User: The target is the glutathione-dependent formaldehyde-activating protein GFA from Alphaproteobacteria, possibly just one domain of it: MPANPFNTPPPYEGGCACGAVRYRIEAETIGSRVCHCRICQKAMASPFLAVASFPKKAVTVTGETARWRSSERLWRHFCPKCGSSVTLEPLDGDRLGFPLATLDDPQSINPEMHIWVSAKVPWLMLSDGLPQYPEGSPEPYRTA

The starting binder is a nanobody: EVQLVESGGGLVQAGGSLRLSCVASGITVSNNALAWYRQPPGNERDWVATILLDRIKYADSVKGRFTVSRDNAKNTLYLQMNSLEPEDTATYYCWDRNNRIWGQGTLVTVSS

How does it sit on the target?

Expert: The structures here are computed, and so is every verdict on binding; nothing is measured. Numbering runs sequentially along each chain, not by an antibody scheme.

The nanobody cradles the target's N-terminal loop. Its Tyr37, Trp95 and Trp102 surround target Pro2, while its Trp47 and CDR2 residues Thr50, Leu52, Arg55 and Lys57 cover target Pro5 and Phe6. In CDR3, Arg97 forms a salt bridge with target Glu112 and hydrogen bonds to the backbone of target Pro2 and Thr29, and Arg100 bonds to the backbone of target Ile30. Binder Asn31 and Leu53 rest on target Pro131 and Gly129, respectively.

User: Take that design as the parent, to be replaced whenever a mutant does better. Does p.Leu53Ser increase binding, decrease it or leave it unchanged?

Expert: Predicted binding is essentially unchanged. Like leucine, the small, polar serine lies against target Gly129, and it adds a hydrogen bond to the backbone of target Asp128. Binder Leu52 also picks up target Leu130, and binder Arg55 bonds to target Asn110. These gains may only offset the loss of leucine's nonpolar bulk. The parent keeps Leu53.

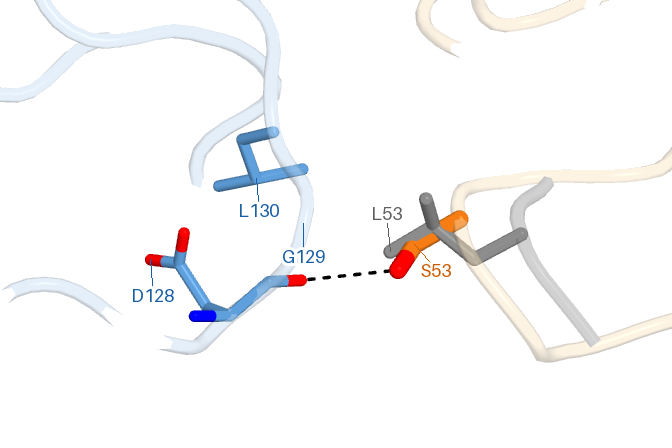
The p.Leu53Ser site beside target Asp128, Gly129 and Leu130, with the old side chain gray, the new one orange and target residues blue. These views use one predicted model apiece and draw its polar contacts as dashes; the text follows the consensus of the predictions, so the two can differ.

User: Would you expect p.Leu53Lys to loosen the binder's hold?

Expert: Yes, the predicted hold is far looser. Leucine sits against target Gly129, but the lysine mutant has no reliable pose from which to read contacts. Since leucine and serine both fit, lysine's length or charge may be the problem, even with the acidic target Asp128 nearby. Leu53 stays.

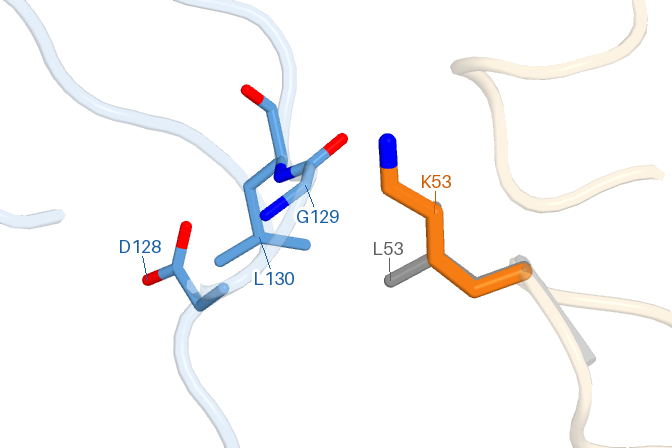
The p.Leu53Lys mutant laid onto the parent's pose, near target Asp128, Gly129 and Leu130.

User: Does p.Lys57Ala make the binder less effective?

Expert: No, it is predicted to be about equally effective. Alanine still touches target Pro5 and Phe6, though lysine's hydrogen bond to the Pro5 backbone goes, as does binder Arg97's contact with target Met1. That suggests the charged tip of this CDR2 residue is dispensable. With no gain, the parent is retained.

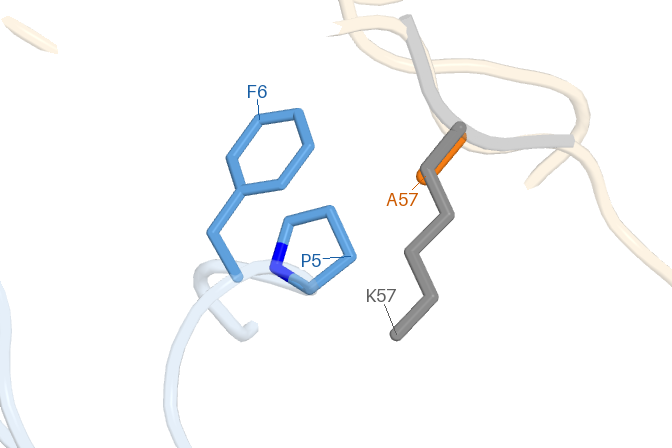
The p.Lys57Ala site next to target Pro5 and Phe6.

User: Compared with the parent, does p.Arg97Lys improve binding?

Expert: No, predicted binding declines, and the mutant cannot be placed with confidence. Arginine in this CDR3 position ties together target Pro2, Thr29 and Glu112 while lying against target Met1 and Asn4. Lysine keeps the charge, but its amine probably cannot span the partners that arginine's broad, flat guanidinium group reaches. Arg97 remains.

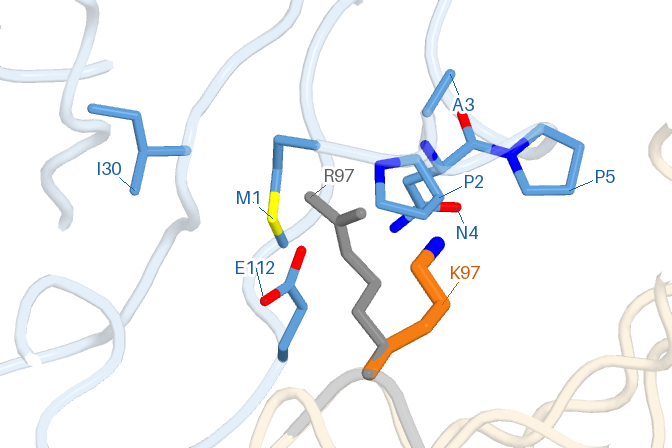
The p.Arg97Lys mutant overlaid on the parent's pose, among target Met1 to Pro5, Ile30 and Glu112.

User: How would you classify binding after p.Leu52Trp: increased, decreased or unchanged?

Expert: Increased, by prediction. Leucine meets only target Phe6, whereas tryptophan keeps that contact and extends to target Asn110, Pro111, Glu112 and Leu130. The wide indole ring seems to fill spare room between the target's N-terminal loop and its neighboring loops. Although binder Arg97 slips off target Met1, this mutant becomes the parent.

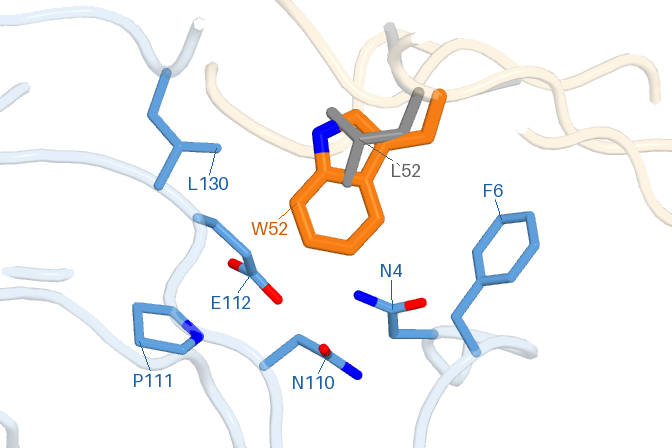
The p.Leu52Trp site with target Asn4, Phe6, Asn110, Pro111, Glu112 and Leu130.

User: Should p.Arg55Trp loosen the hold on the target?

Expert: Yes, it is expected to loosen it greatly. This CDR2 arginine leans on target Phe6, and with tryptophan no dependable binding arrangement emerges. A rigid ring may not fit where a flexible chain does, or the positive charge may matter. The parent keeps Arg55.

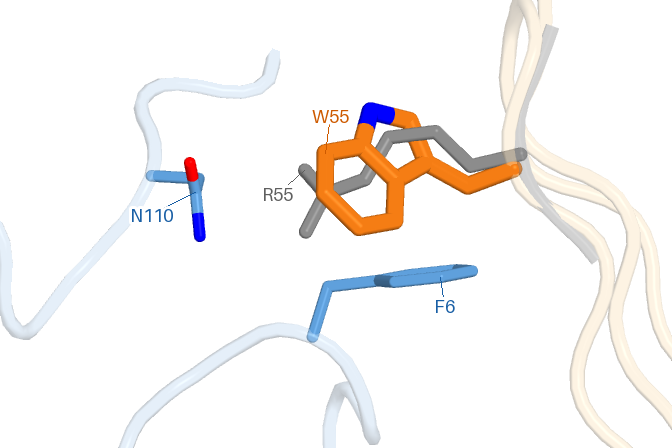
The p.Arg55Trp mutant superimposed on the parent's pose, by target Phe6 and Asn110.

User: Is the binder less effective with p.Thr50Val?

Expert: Yes, much less effective in the prediction. Valine has nearly threonine's shape, with a methyl replacing the hydroxyl, and it touches the same target residues, Pro5 and Phe6. Elsewhere, binder Arg97 loses its hydrogen bond to the backbone of target Thr29. The hydroxyl may help organize the binding surface, but the contacts hardly account for so large a drop. Thr50 stays.

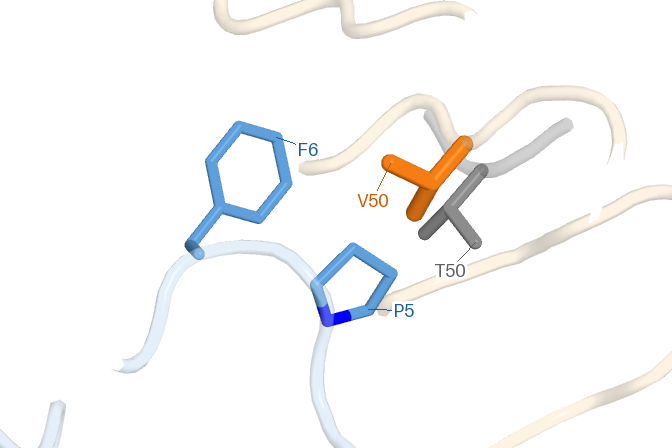
The p.Thr50Val site against target Pro5 and Phe6.

User: Does the p.Ile56Thr version bind better than the parent?

Expert: Yes, modelled binding improves. Isoleucine and threonine both merely graze target Phe6 from CDR2, and binder Asn31 actually loses its contact with target Pro131, so the contacts do not explain the gain. A smaller, more polar residue could suit the loop's own shape, though that is a guess. Thr56 is carried forward alongside Trp52.

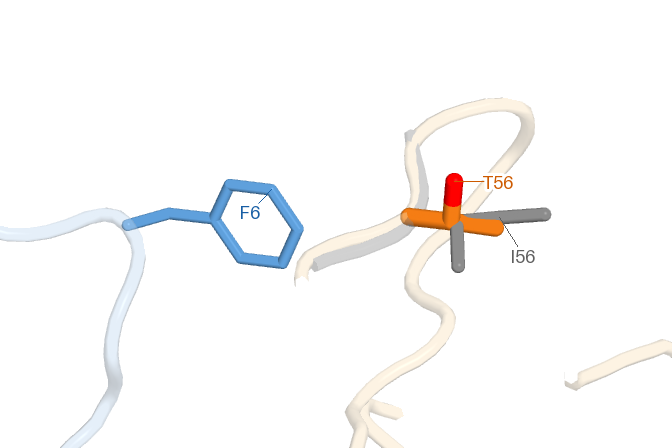
The p.Ile56Thr site near target Phe6.

User: Is binding increased, decreased or unchanged by p.Asn32His?

Expert: About unchanged, as computed. This CDR1 asparagine only brushes target Pro131, and histidine brushes both Pro131 and target Tyr133. Binder Asn31 regains its contact with target Pro131, with no clear benefit. Position 32 appears too peripheral for this swap to matter, and the parent keeps asparagine.

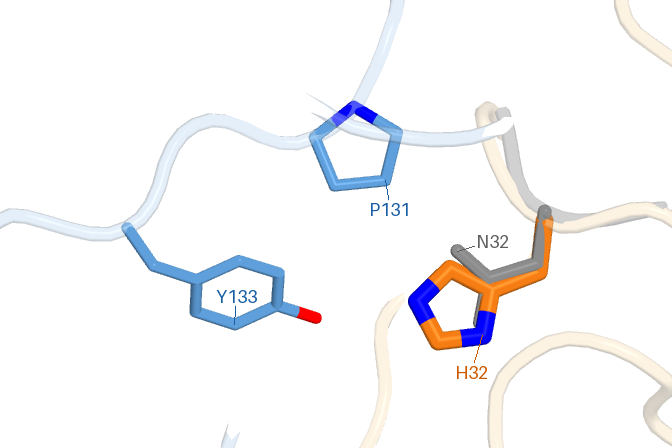
The p.Asn32His site beside target Pro131 and Tyr133.

User: Would you expect a looser hold from p.Lys57Trp?

Expert: Yes, a far looser one is predicted. Lysine lies along target Pro5 and Phe6 and bonds to the Pro5 backbone, while the tryptophan mutant has no convincing pose. Alanine does without that bond at no evident cost, so crowding by the bulky ring is the likelier cause. Lys57 remains.

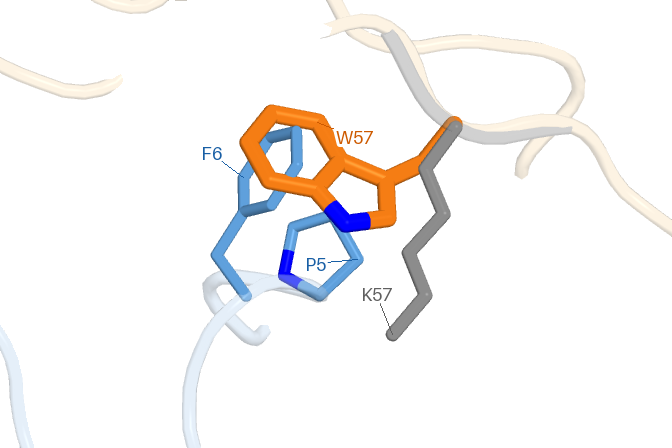
The p.Lys57Trp mutant placed on the parent's pose, next to target Pro5 and Phe6.

User: Does p.Arg55Tyr render the binder less effective?

Expert: Yes, it is predicted to be far less effective. In place of arginine's contact with target Phe6, there is again no trustworthy model of the complex. Tyrosine and tryptophan both fare badly here, so a neighboring phenylalanine is not reason enough to add an aromatic ring. Both remove charge and flexibility together, leaving it open which matters. Arg55 is kept.

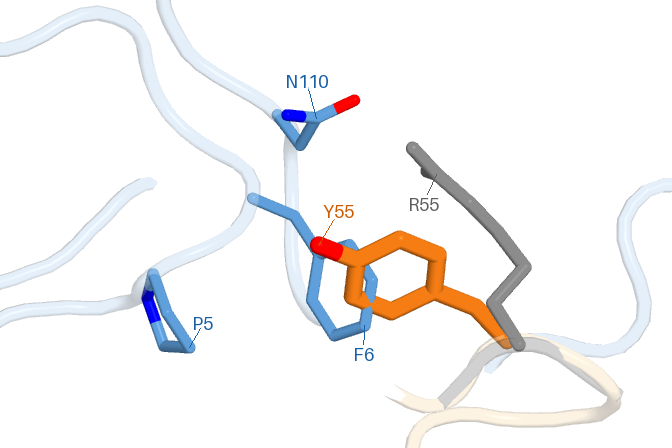
The p.Arg55Tyr mutant laid over the parent's pose, near target Pro5, Phe6 and Asn110.

User: Next to the parent, does p.Ala33Ile have improved binding?

Expert: Yes, predicted binding improves. This CDR1 alanine makes no lasting contact with the target, but isoleucine reaches target Glu112, which binder Trp52 gives up. A nonpolar branch can nestle against the carbon stem of a glutamate, so isoleucine plausibly fills a gap there. Ile33 joins the parent.

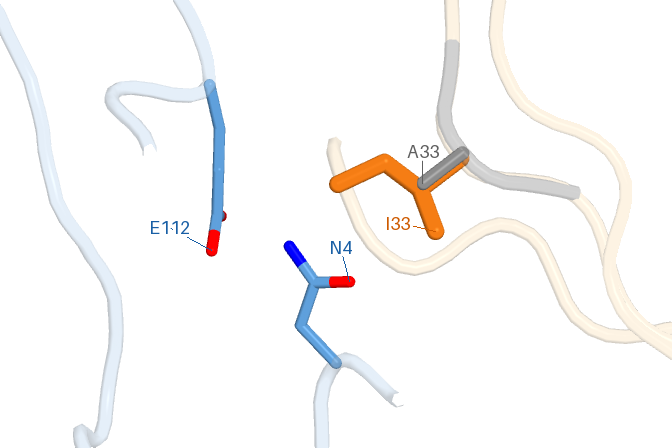
The p.Ala33Ile site with target Asn4 and Glu112.

User: Classify binding with p.Asn99Met as increased, decreased or unchanged.

Expert: Increased, in the modelled complex. In the current parent, this CDR3 asparagine only skims target Pro138, whereas methionine settles against it. A longer, flexible, nonpolar chain is probably a better partner for the proline ring. Next door, binder Asn98 gains contact with target Met113, which may also help. This mutant is the new parent.

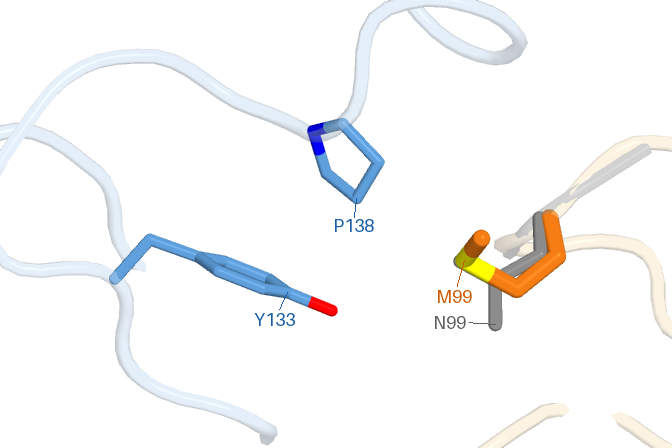
The p.Asn99Met site by target Tyr133 and Pro138.

User: Would p.Asn98Gly loosen the hold?

Expert: Yes, the computed hold is much looser. Asparagine hydrogen bonds to the backbone of target Glu112 and rests on target Met113. Glycine loses both interactions and has only a faint contact with target Tyr141. Removing the side chain likely costs an anchor, and may also make CDR3 floppier. Asn98 stays.

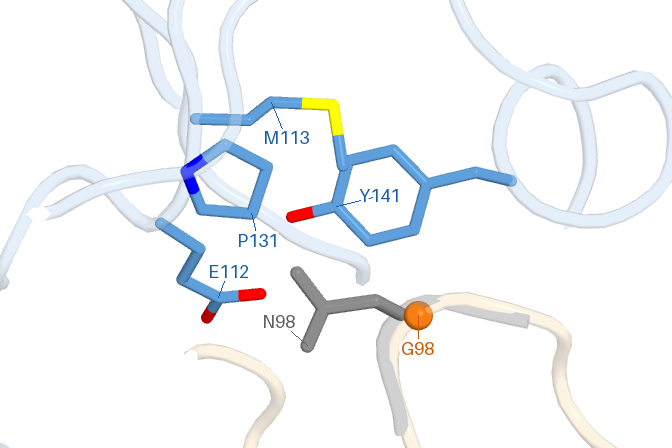
The p.Asn98Gly site with target Glu112, Met113, Pro131 and Tyr141.

User: Does p.Ile33Phe leave the binder less effective?

Expert: Yes, far less effective by prediction. Isoleucine contacts target Glu112, but phenylalanine lies against target Asn4 and Pro5 instead. Binder Trp52 recovers target Glu112, while binder Arg97 loses target Asn4. With alanine apparently too short and isoleucine well matched, the ring seems too big and may intrude on Arg97's site. Ile33 is retained.

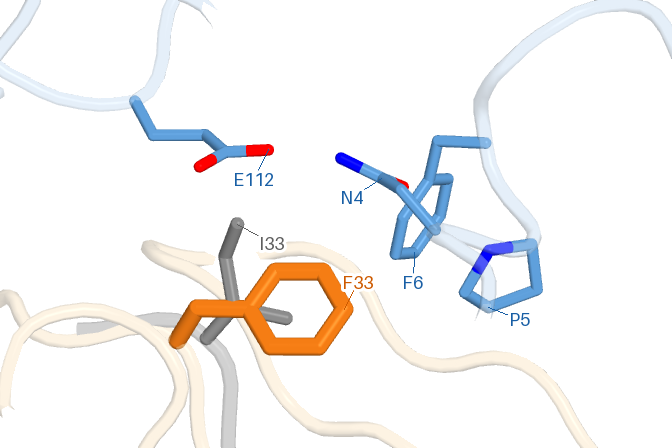
The p.Ile33Phe site among target Asn4, Pro5, Phe6 and Glu112.

User: Which design is best overall?

Expert: The one combining p.Ala33Ile, p.Leu52Trp, p.Ile56Thr and p.Asn99Met. It is predicted to bind far better than the starting design, with a confidently modelled interface.

Its sequence is: EVQLVESGGGLVQAGGSLRLSCVASGITVSNNILAWYRQPPGNERDWVATIWLDRTKYADSVKGRFTVSRDNAKNTLYLQMNSLEPEDTATYYCWDRNMRIWGQGTLVTVSS

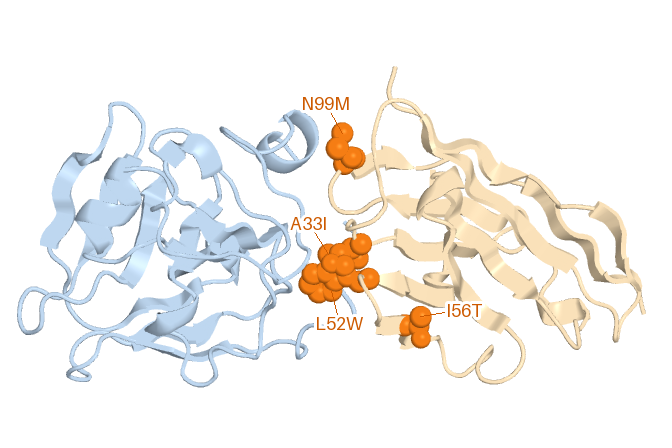
The whole final complex, with the target pale blue, the binder pale orange and the side chains that differ from the start as orange spheres.

User: What does this target want from a binder?

Expert: The predictions favor a snug cradle for the target's N-terminal loop, with polar anchors beside it. Binder Tyr37, Trp47, Trp95 and Trp102 supply aromatic walls for target Pro2 and Pro5, and binder Arg100 holds the backbone of target Ile30, though none of these is tested by mutation. The anchors to keep are Arg97, for its salt bridge and backbone bonds, and Asn98, for the backbone of target Glu112. Binder Thr50 and Arg55 are best kept against target Phe6.

Added nonpolar bulk is favored where there seems to be room: tryptophan at binder position 52 between target Phe6 and Leu130, isoleucine at 33 against target Glu112, and methionine at 99 on target Pro138. Threonine is preferred at 56 for unclear reasons, while histidine at 32, serine at 53 and alanine at 57 are tolerated.

The predictions disfavor large aromatic rings at binder positions 33, 55 and 57, lysine at 53 and glycine at 98. They also warn against seemingly mild swaps, namely valine for Thr50 and lysine for Arg97.